Minibinder design against a bacterial DNA2/NAM7 helicase-like C-terminal domain-containing protein

Target sequence: MVSAKLPKSSAIRDVLGPSTWSHVEGSGEDKWCQEEGDEVLRMLRKLKQMSVSPDLYVITPFVIVADRLRQTIRESDVLRGWVSEDEWHWINKRIGTVHTAQGREAEAVILVLGAPHQTQTGARGWAGARPNLLNVAVTRAKEAIYVIGNRQLWREAGFFRELDRRLP

Starting binder sequence: SEEDFEEAEALVEETYASFSDSELEAIFGKSGSKAAQKKLIQIEEILDKAYATGMPKKKARKEIKKKVEEAKEILKEEKKQ

Predicted complex (target, then binder):
């Protein structure tokens, strides 16, 4: 955790609230869940509406989910008029798998789980067995982490049991 | 560097794509193979090093391929039981 010398509120945290795991049910192709994408857009639009700079990463265990997130955000035009850098550059820099955030920090992290179907226990097991996946996701968020996904299914997957215990 | 990040992402995709959904279920499902899980943990360690330290990517890819084949061999042997 990185902190200033004085207590301070995070602009993102002030708008989106404390760290949490938002349970999202839904369906989609492969490991993608459209409802999870919709929640990410809702969060970004809220920050934009409040004129809060999006100093955050949107990360996921799965490359196919990362690709769909980039597509969803690009097609939504949410970044237009909001980010100071080129929109395509922001998307490529800030959205990806957990390796995208390796060695870097942001005010917040949005962790999009994917794999929303009961038959995808293997995919969730892969993600939950990775010893550094959650550690990277948590340590890159200076102020807050927002987990989005099927909490009932993912709480059974390896290290995600501990994440479930820690988040409200 | 950006080249290192792109290569690490490619290695993650290649490794995940190396296993079918049924193989992943055999590894991590209800009665999943602990021996195969150990191989996948070793693969994740290689992937993390490739990103964090700039490990030679050709070497990382070779080691990952070996671990993938070992994991698949373990699954085959266990299925014969």
């Amino acid at each position: 955790m990185v902190s200033a010398k004085l207590p301070k509120s995070s602009a993102i945290r002030d708008v989106l609230g404390p760290s949490t795991w938002s349970h999202v049910e839904g369906s989609g192709e492969d490991k993608w869940c459209q409802e999870e994408g919709d929640e990410v857009l809702r969060m970004l639009r809220k920050l934009k509406q409040m004129s809060v700079s999006p100093d955050l990463y949107v990360i996921t265990p799965f490359v196919i989910v990362a690709d769909r997130l980039r597509q969803t955000i690009r097609e939504s035009d949410v970044l237009r008029g909001w980010v100071s850098e080129d929109e395509w550059h922001w998307i490529n820099k800030r959205i990806g798998t957990v390796h995208t955030a390796q060695g870097r920090e942001a005010e917040a992290v949005i962790l999009v789980l994917g794999a929303p179907h009961q038959t995808q226990t293997g995919a969730r097991g892969w993600a939950g067995a990775r010893p550094n996946l959650l550690n990277v996701a948590v340590t890159r968020a200076k102020e807050a982490i927002y987990v989005i996904g099927n909490r009932q299914l993912w709480r059974e997957a390896g290290f995600f049991r501990e994440l479930d215990r820690r988040l409200p | 560097s950006e080249e290192d990040f792109e290569e690490a992402e490619a290695l993650v995709e290649e490794t995940y794509a190396s296993f079918s959904d049924s193989e992943l279920e055999a590894i991590f499902g209800k009665s999943g193979s602990k021996a195969a899980q150990k191989k996948l943990i070793q693969i994740e360690e290689i992937l993390d090093k490739a990103y964090a330290t700039g490990m030679p990517k050709k070497k990382a890819r070779k080691e990952i391929k070996k671990k993938v084949e070992e994991a698949k061999e373990i699954l085959k042997e266990e299925k014969k039981q």

All structures and changes in binding described here are a computational model's assessment of predicted interfaces, not measurements.

Step 1. What does F28I/I43G do to the starting design, our first baseline? The model cannot place this binder reliably on the target, so neither Phe28 in its helix 2 nor Ile43 in its helix 3 has known partners. Result: Predicted affinity falls, and the baseline stays. The variant's placement is also uncertain, so contacts offer no explanation. Glycine may weaken helix 3, or the aromatic ring may be missed, but the two substitutions cannot be judged separately.

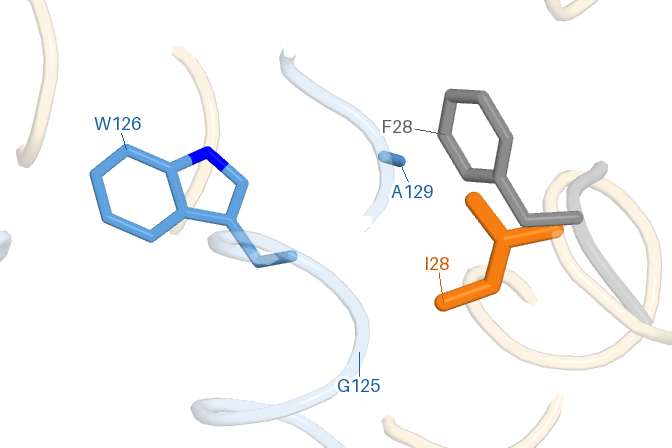
F28I near target Gly125, Trp126 and Ala129, with the old binder laid onto the new pose; in the close-ups, the old side chain is gray, the new one orange and target residues blue. Throughout, dashed lines are the polar contacts of just the one model drawn; some don't hold up in repeat predictions, and the text doesn't count them.

Step 2. How does the binder respond to E13K, a charge reversal in helix 1? Glu13 has no contacts that can be assigned. Result: Predicted affinity is essentially unchanged, and the substitution is not kept. The binder still has no settled position, so we cannot tell what either charge would face.

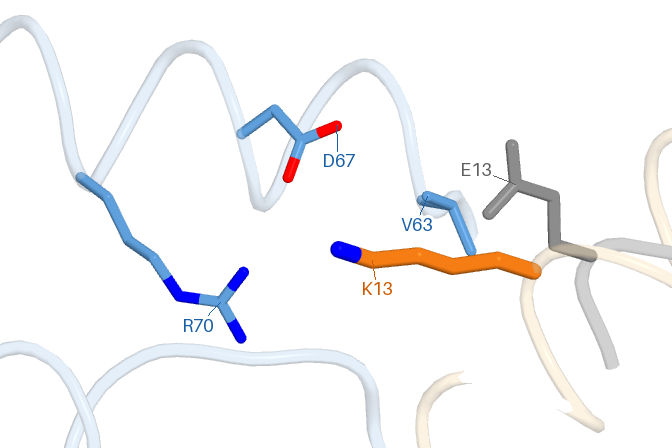
E13K with target Val63, Asp67 and Arg70.

Step 3. What follows from E6K/G29A? Glu6 lies in the binder's helix 1 and Gly29 in the loop after helix 2, both without known target partners. Result: The pair is predicted to be harmless but no help, and the baseline stands. Reversing a charge and restricting a flexible loop residue together leave the docking unresolved.

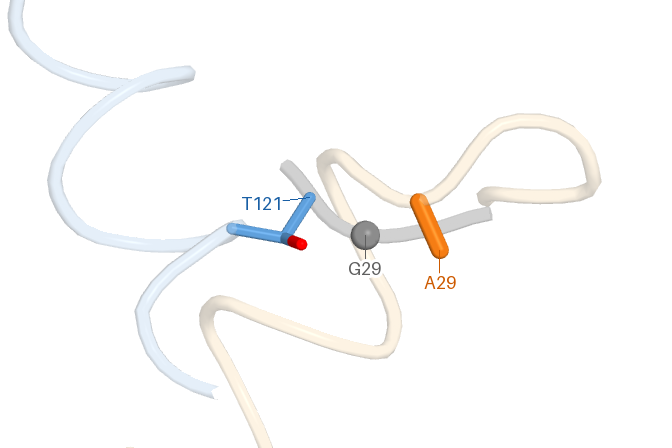
G29A beside target Thr121.

Step 4. What about K30P, in the same binder loop? Lys30 has no dependable contacts, and proline would remove its charge and constrain the backbone. Result: The variant performs about like the baseline in silico and is set aside. The loop seems to tolerate proline, but no trustworthy binding geometry emerges.

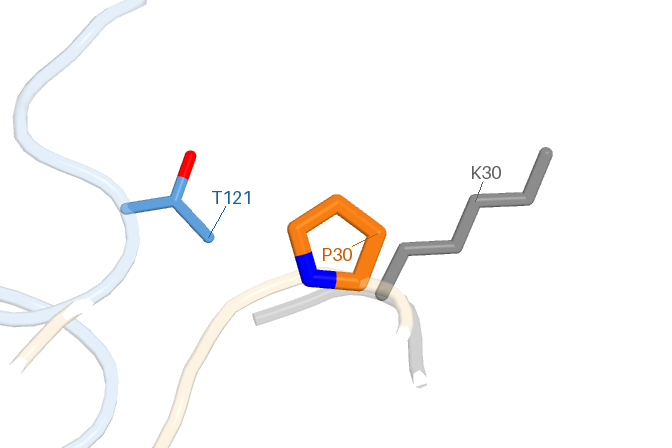
K30P beside target Thr121.

Step 5. How does E9Y fare, exchanging an acid in helix 1 for an aromatic ring? The binder's Glu9 has no established partner. Result: It is computed to be neutral and is not adopted. Tyr9 does take up a defined position against the target's Val63 and Arg70, where a ring could cover nonpolar atoms. A plausible contact, though, need not make a better design.

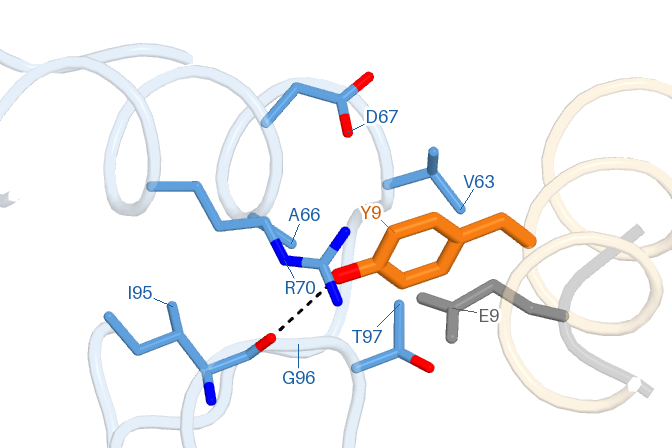
E9Y among target residues including Val63, Asp67, Arg70 and Thr97.

Step 6. What is the effect of D48L, which puts a hydrophobic side chain on helix 3? No contacts can be given for the binder's Asp48. Result: Predicted affinity holds level, so Asp48 stays. Leu48 rests against the target's Asn132, a polar residue that probably offers a leucine little reward.

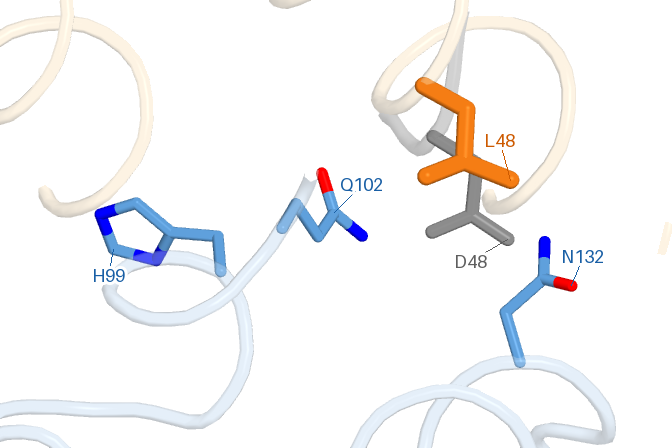
D48L with target His99, Gln102 and Asn132.

Step 7. What happens with E9L? The baseline still has Glu9 in helix 1, with no assignable contacts. Result: This substitution, too, is computed to make no real difference, and it is dropped. Unlike tyrosine, leucine leaves the binder's position uncertain. Neither an aromatic nor an aliphatic side chain here is enough to improve this baseline.

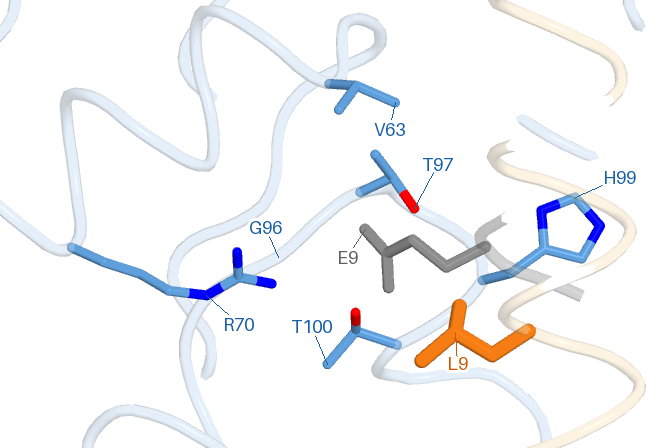
E9L with target residues including Val63, Arg70, Thr97 and His99.

Step 8. Does Y51R, trading a ring in helix 3 for a positive charge, alter the picture? What the binder's Tyr51 touches is unknown at this stage. Result: Predicted affinity stays about where it was, and Tyr51 is retained. With neither version reliably docked, the comparison says little about the chemistry this position needs.

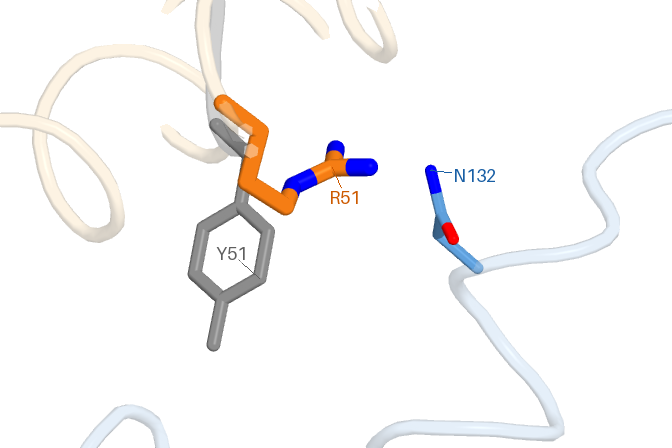
Y51R near target Asn132, with the old binder laid onto the new pose.

Step 9. How does the model judge D21G, early in helix 2? The binder's Asp21 has no identifiable partner on the target. Result: The substitution is predicted to be harmful and is rejected. The variant has no dependable placement either, so contacts cannot explain the loss. An acidic residue often stabilizes the start of a helix, and flexible glycine may give up that support.

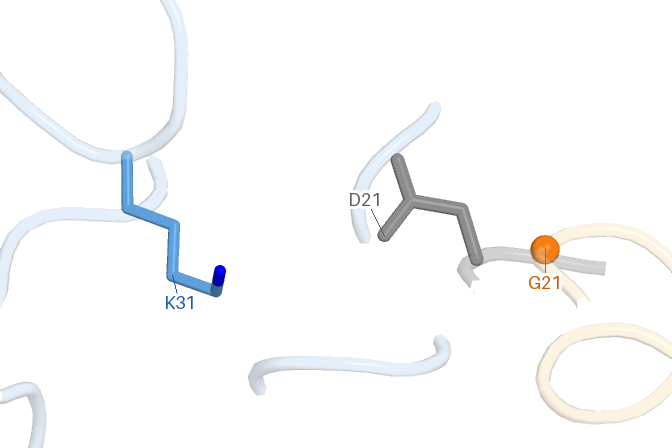
D21G near target Lys31.

Step 10. What comes of E44M, replacing an acid in helix 3 with a flexible, nonpolar side chain? The binder's Glu44 has no contacts we can trust. Result: Predicted affinity rises sharply, and this variant becomes the baseline. The binder now has a defined position, with Met44 lying against the target's Trp126, Ala129 and the arginine at position 130. The indole ring, methyl group and arginine stem offer a largely nonpolar surface. Methionine can probably cover it without the cost of stripping water from a carboxylate.

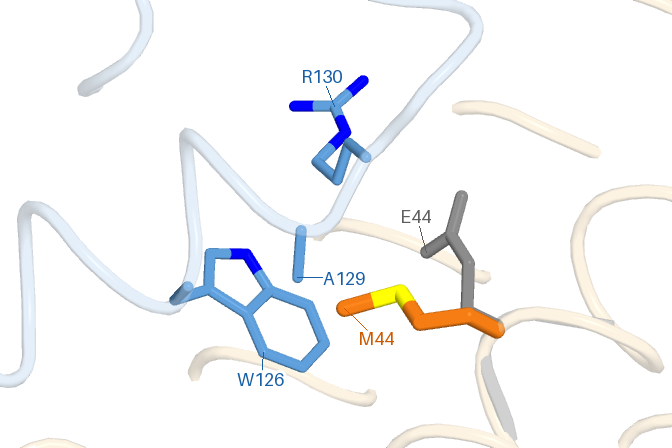
E44M against target Trp126, Ala129 and Arg130, with the old binder laid onto the new pose.

Step 11. How is this interface affected by V12S, which makes a helix 1 residue smaller and polar? The binder's Val12 sits against the target's Arg130. Result: The variant underperforms in silico, so Val12 stays. Ser12 only grazes the target's Trp126 and Arg130, and the binder's Glu9 loses its contact with target His99. Serine probably supplies too little nonpolar bulk to keep this part of the helix seated.

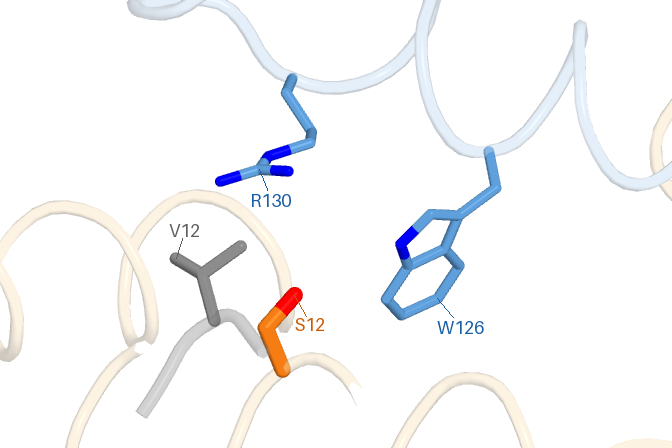
V12S with target Trp126 and Arg130.

Step 12. What does L24G/M44E bring? In the binder, Leu24 of helix 2 touches the target's Gly122, while Met44 covers target Trp126, Ala129 and Arg130. Result: Predicted affinity falls steeply, and the pair is discarded. The model can no longer place the binder reliably. Restoring Glu44 undoes the gain of step 10 and could account for much of this, but removing the leucine side chain may contribute, and its share is not isolated.

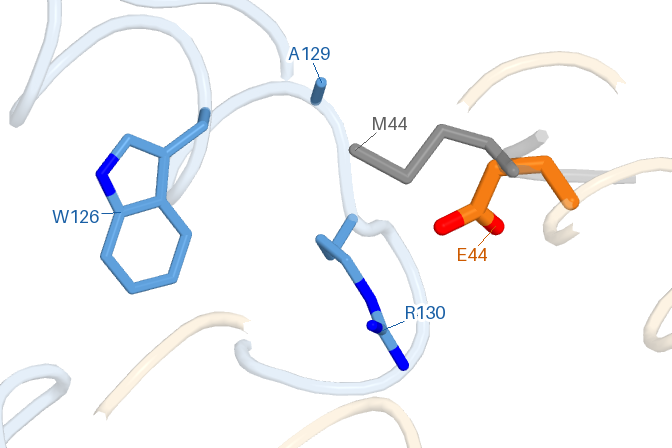
M44E with target Trp126, Ala129 and Arg130.

Step 13. What changes with E25N, a shorter, uncharged side chain in helix 2? The binder's Glu25 hydrogen-bonds to the backbone of target Thr121 and Gly122 and also leans on Thr121. Result: The substitution is computed to be favorable and joins the baseline. Asn25 keeps the bond to Gly122 and bonds to the backbone of Thr119 in place of Thr121. An amide can both donate and accept hydrogen bonds, which may suit the exposed backbone where this target loop enters a helix.

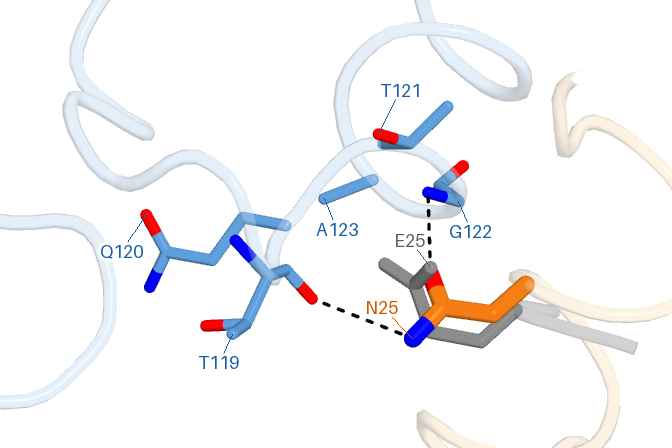
E25N beside the target stretch from Thr119 to Ala123.

Step 14. Does side-chain shape matter in M44I? The binder's Met44 lies on target Trp126, Ala129 and Arg130, and isoleucine is also nonpolar but branched. Result: Predicted affinity is about the same, and Met44 remains. Ile44 reaches the same target residues, although the binder's Tyr16 loses a hydrogen bond to target Lys31. Taken with the glutamate comparison, this suggests that the patch needs hydrophobic character more than one exact shape.

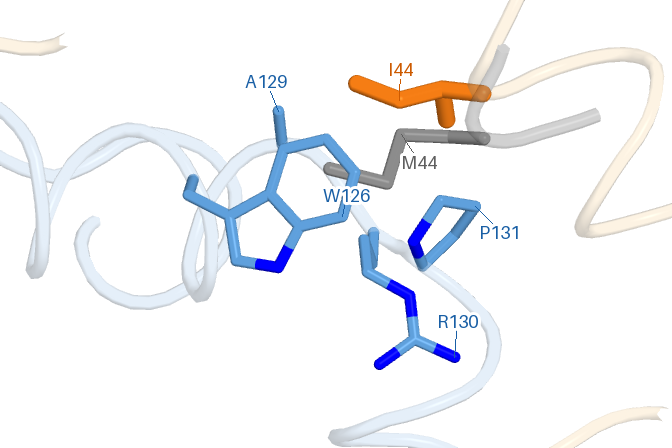
M44I with target Trp126, Ala129, Arg130 and Pro131.

Step 15. Where does Y16Q lead, replacing a ring in helix 1 with an amide? The binder's Tyr16 hydrogen-bonds to target Lys31 and nestles against Lys31, Phe62 and Trp126. Result: The variant outperforms the baseline in silico and replaces it. Gln16 still touches target Phe62 and now hydrogen-bonds to the backbone of Pro61 and Val63.

The binder also shifts on the target. Its Glu9 leaves His99 and forms a salt bridge with Arg70, while coming close to the like-charged Asp67. Its Val12 moves from Arg130 to Val63, and its Phe5 loses contact with Gln102. The slimmer glutamine may let helix 1 settle toward Val63, so the gain could reflect the whole rearrangement as well as the new hydrogen bonds.

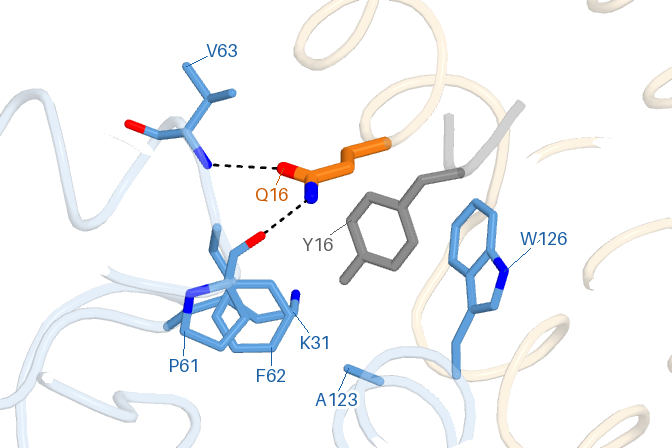
Y16Q with target residues including Lys31, Pro61, Phe62, Val63 and Trp126.

Step 16. What do we get from V12L/E13K in helix 1? The binder's Val12 and Glu13 both touch target Val63, and Glu13 sits near the target's similarly negative Asp67. Result: Predicted affinity rises, and both substitutions are carried forward. Leu12 keeps Val63 and extends to target Thr97. Lys13 also keeps Val63 and forms a salt bridge with Asp67, while the binder's Glu45 loses contact with target Arg130.

More nonpolar bulk at position 12 fits the lesson from serine, and turning repulsion into attraction at position 13 is chemically sensible, but neither can take the credit alone. E13K made no difference in step 2, though that was on a binder with no settled position.

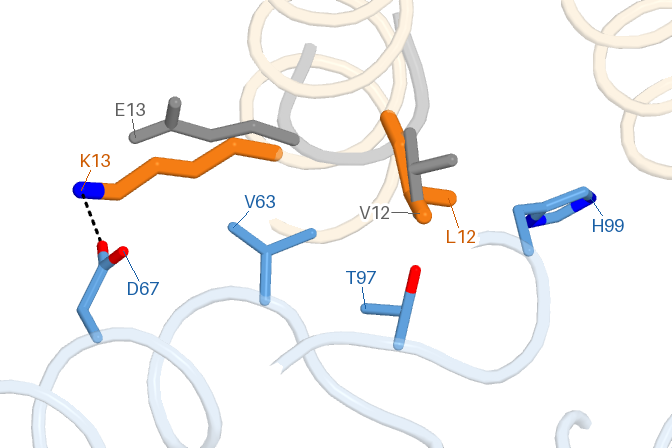
V12L/E13K with target Val63, Asp67, Thr97 and His99.

The best design overall carries V12L/E13K/Y16Q/E25N/E44M. It far outperforms the starting design in silico, and its interface is predicted with confidence.

Final binder sequence: SEEDFEEAEALLKETQASFSDSELNAIFGKSGSKAAQKKLIQIMEILDKAYATGMPKKKARKEIKKKVEEAKEILKEEKKQ

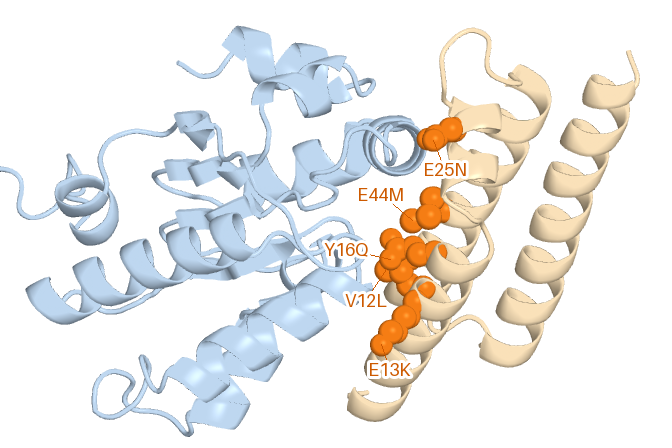
The whole final complex, with the target pale blue, the binder pale orange and side chains that differ from the start as orange spheres.

What, then, does this target want from a binder? The predictions chiefly favor nonpolar cover around its Trp126. Binder position 44 has the strongest evidence, with methionine and isoleucine performing alike. In the final model, the binder's Thr15, Phe19, Leu24, Phe28 and Leu40 join Met44 on that tryptophan, and Ile41 covers target Ala129 and Arg130. These supporting roles rest on modelled contacts, since none was tested alone.

Along helix 1, the predictions favor a hydrophobic side chain at position 12, facing target Val63 and Thr97. Amides at binder positions 16 and 25 are favored for bonding to the target backbone, at Pro61 and Val63 and at Thr119 and Gly122 respectively. Around these, the final model pairs opposite charges: binder Lys13 with target Asp67, Glu9 with Arg70, Asp21 with Lys31, and Asp48 with Arg130. The binder's Phe5, Asp48 and Tyr51 meet target His99.

The predictions disfavor glutamate at binder position 44, serine at 12 and glycine at 21. They also suggest caution with an acid at 13 facing target Asp67, and with glycine at helical positions 24 and 43, although those were changed only alongside other substitutions.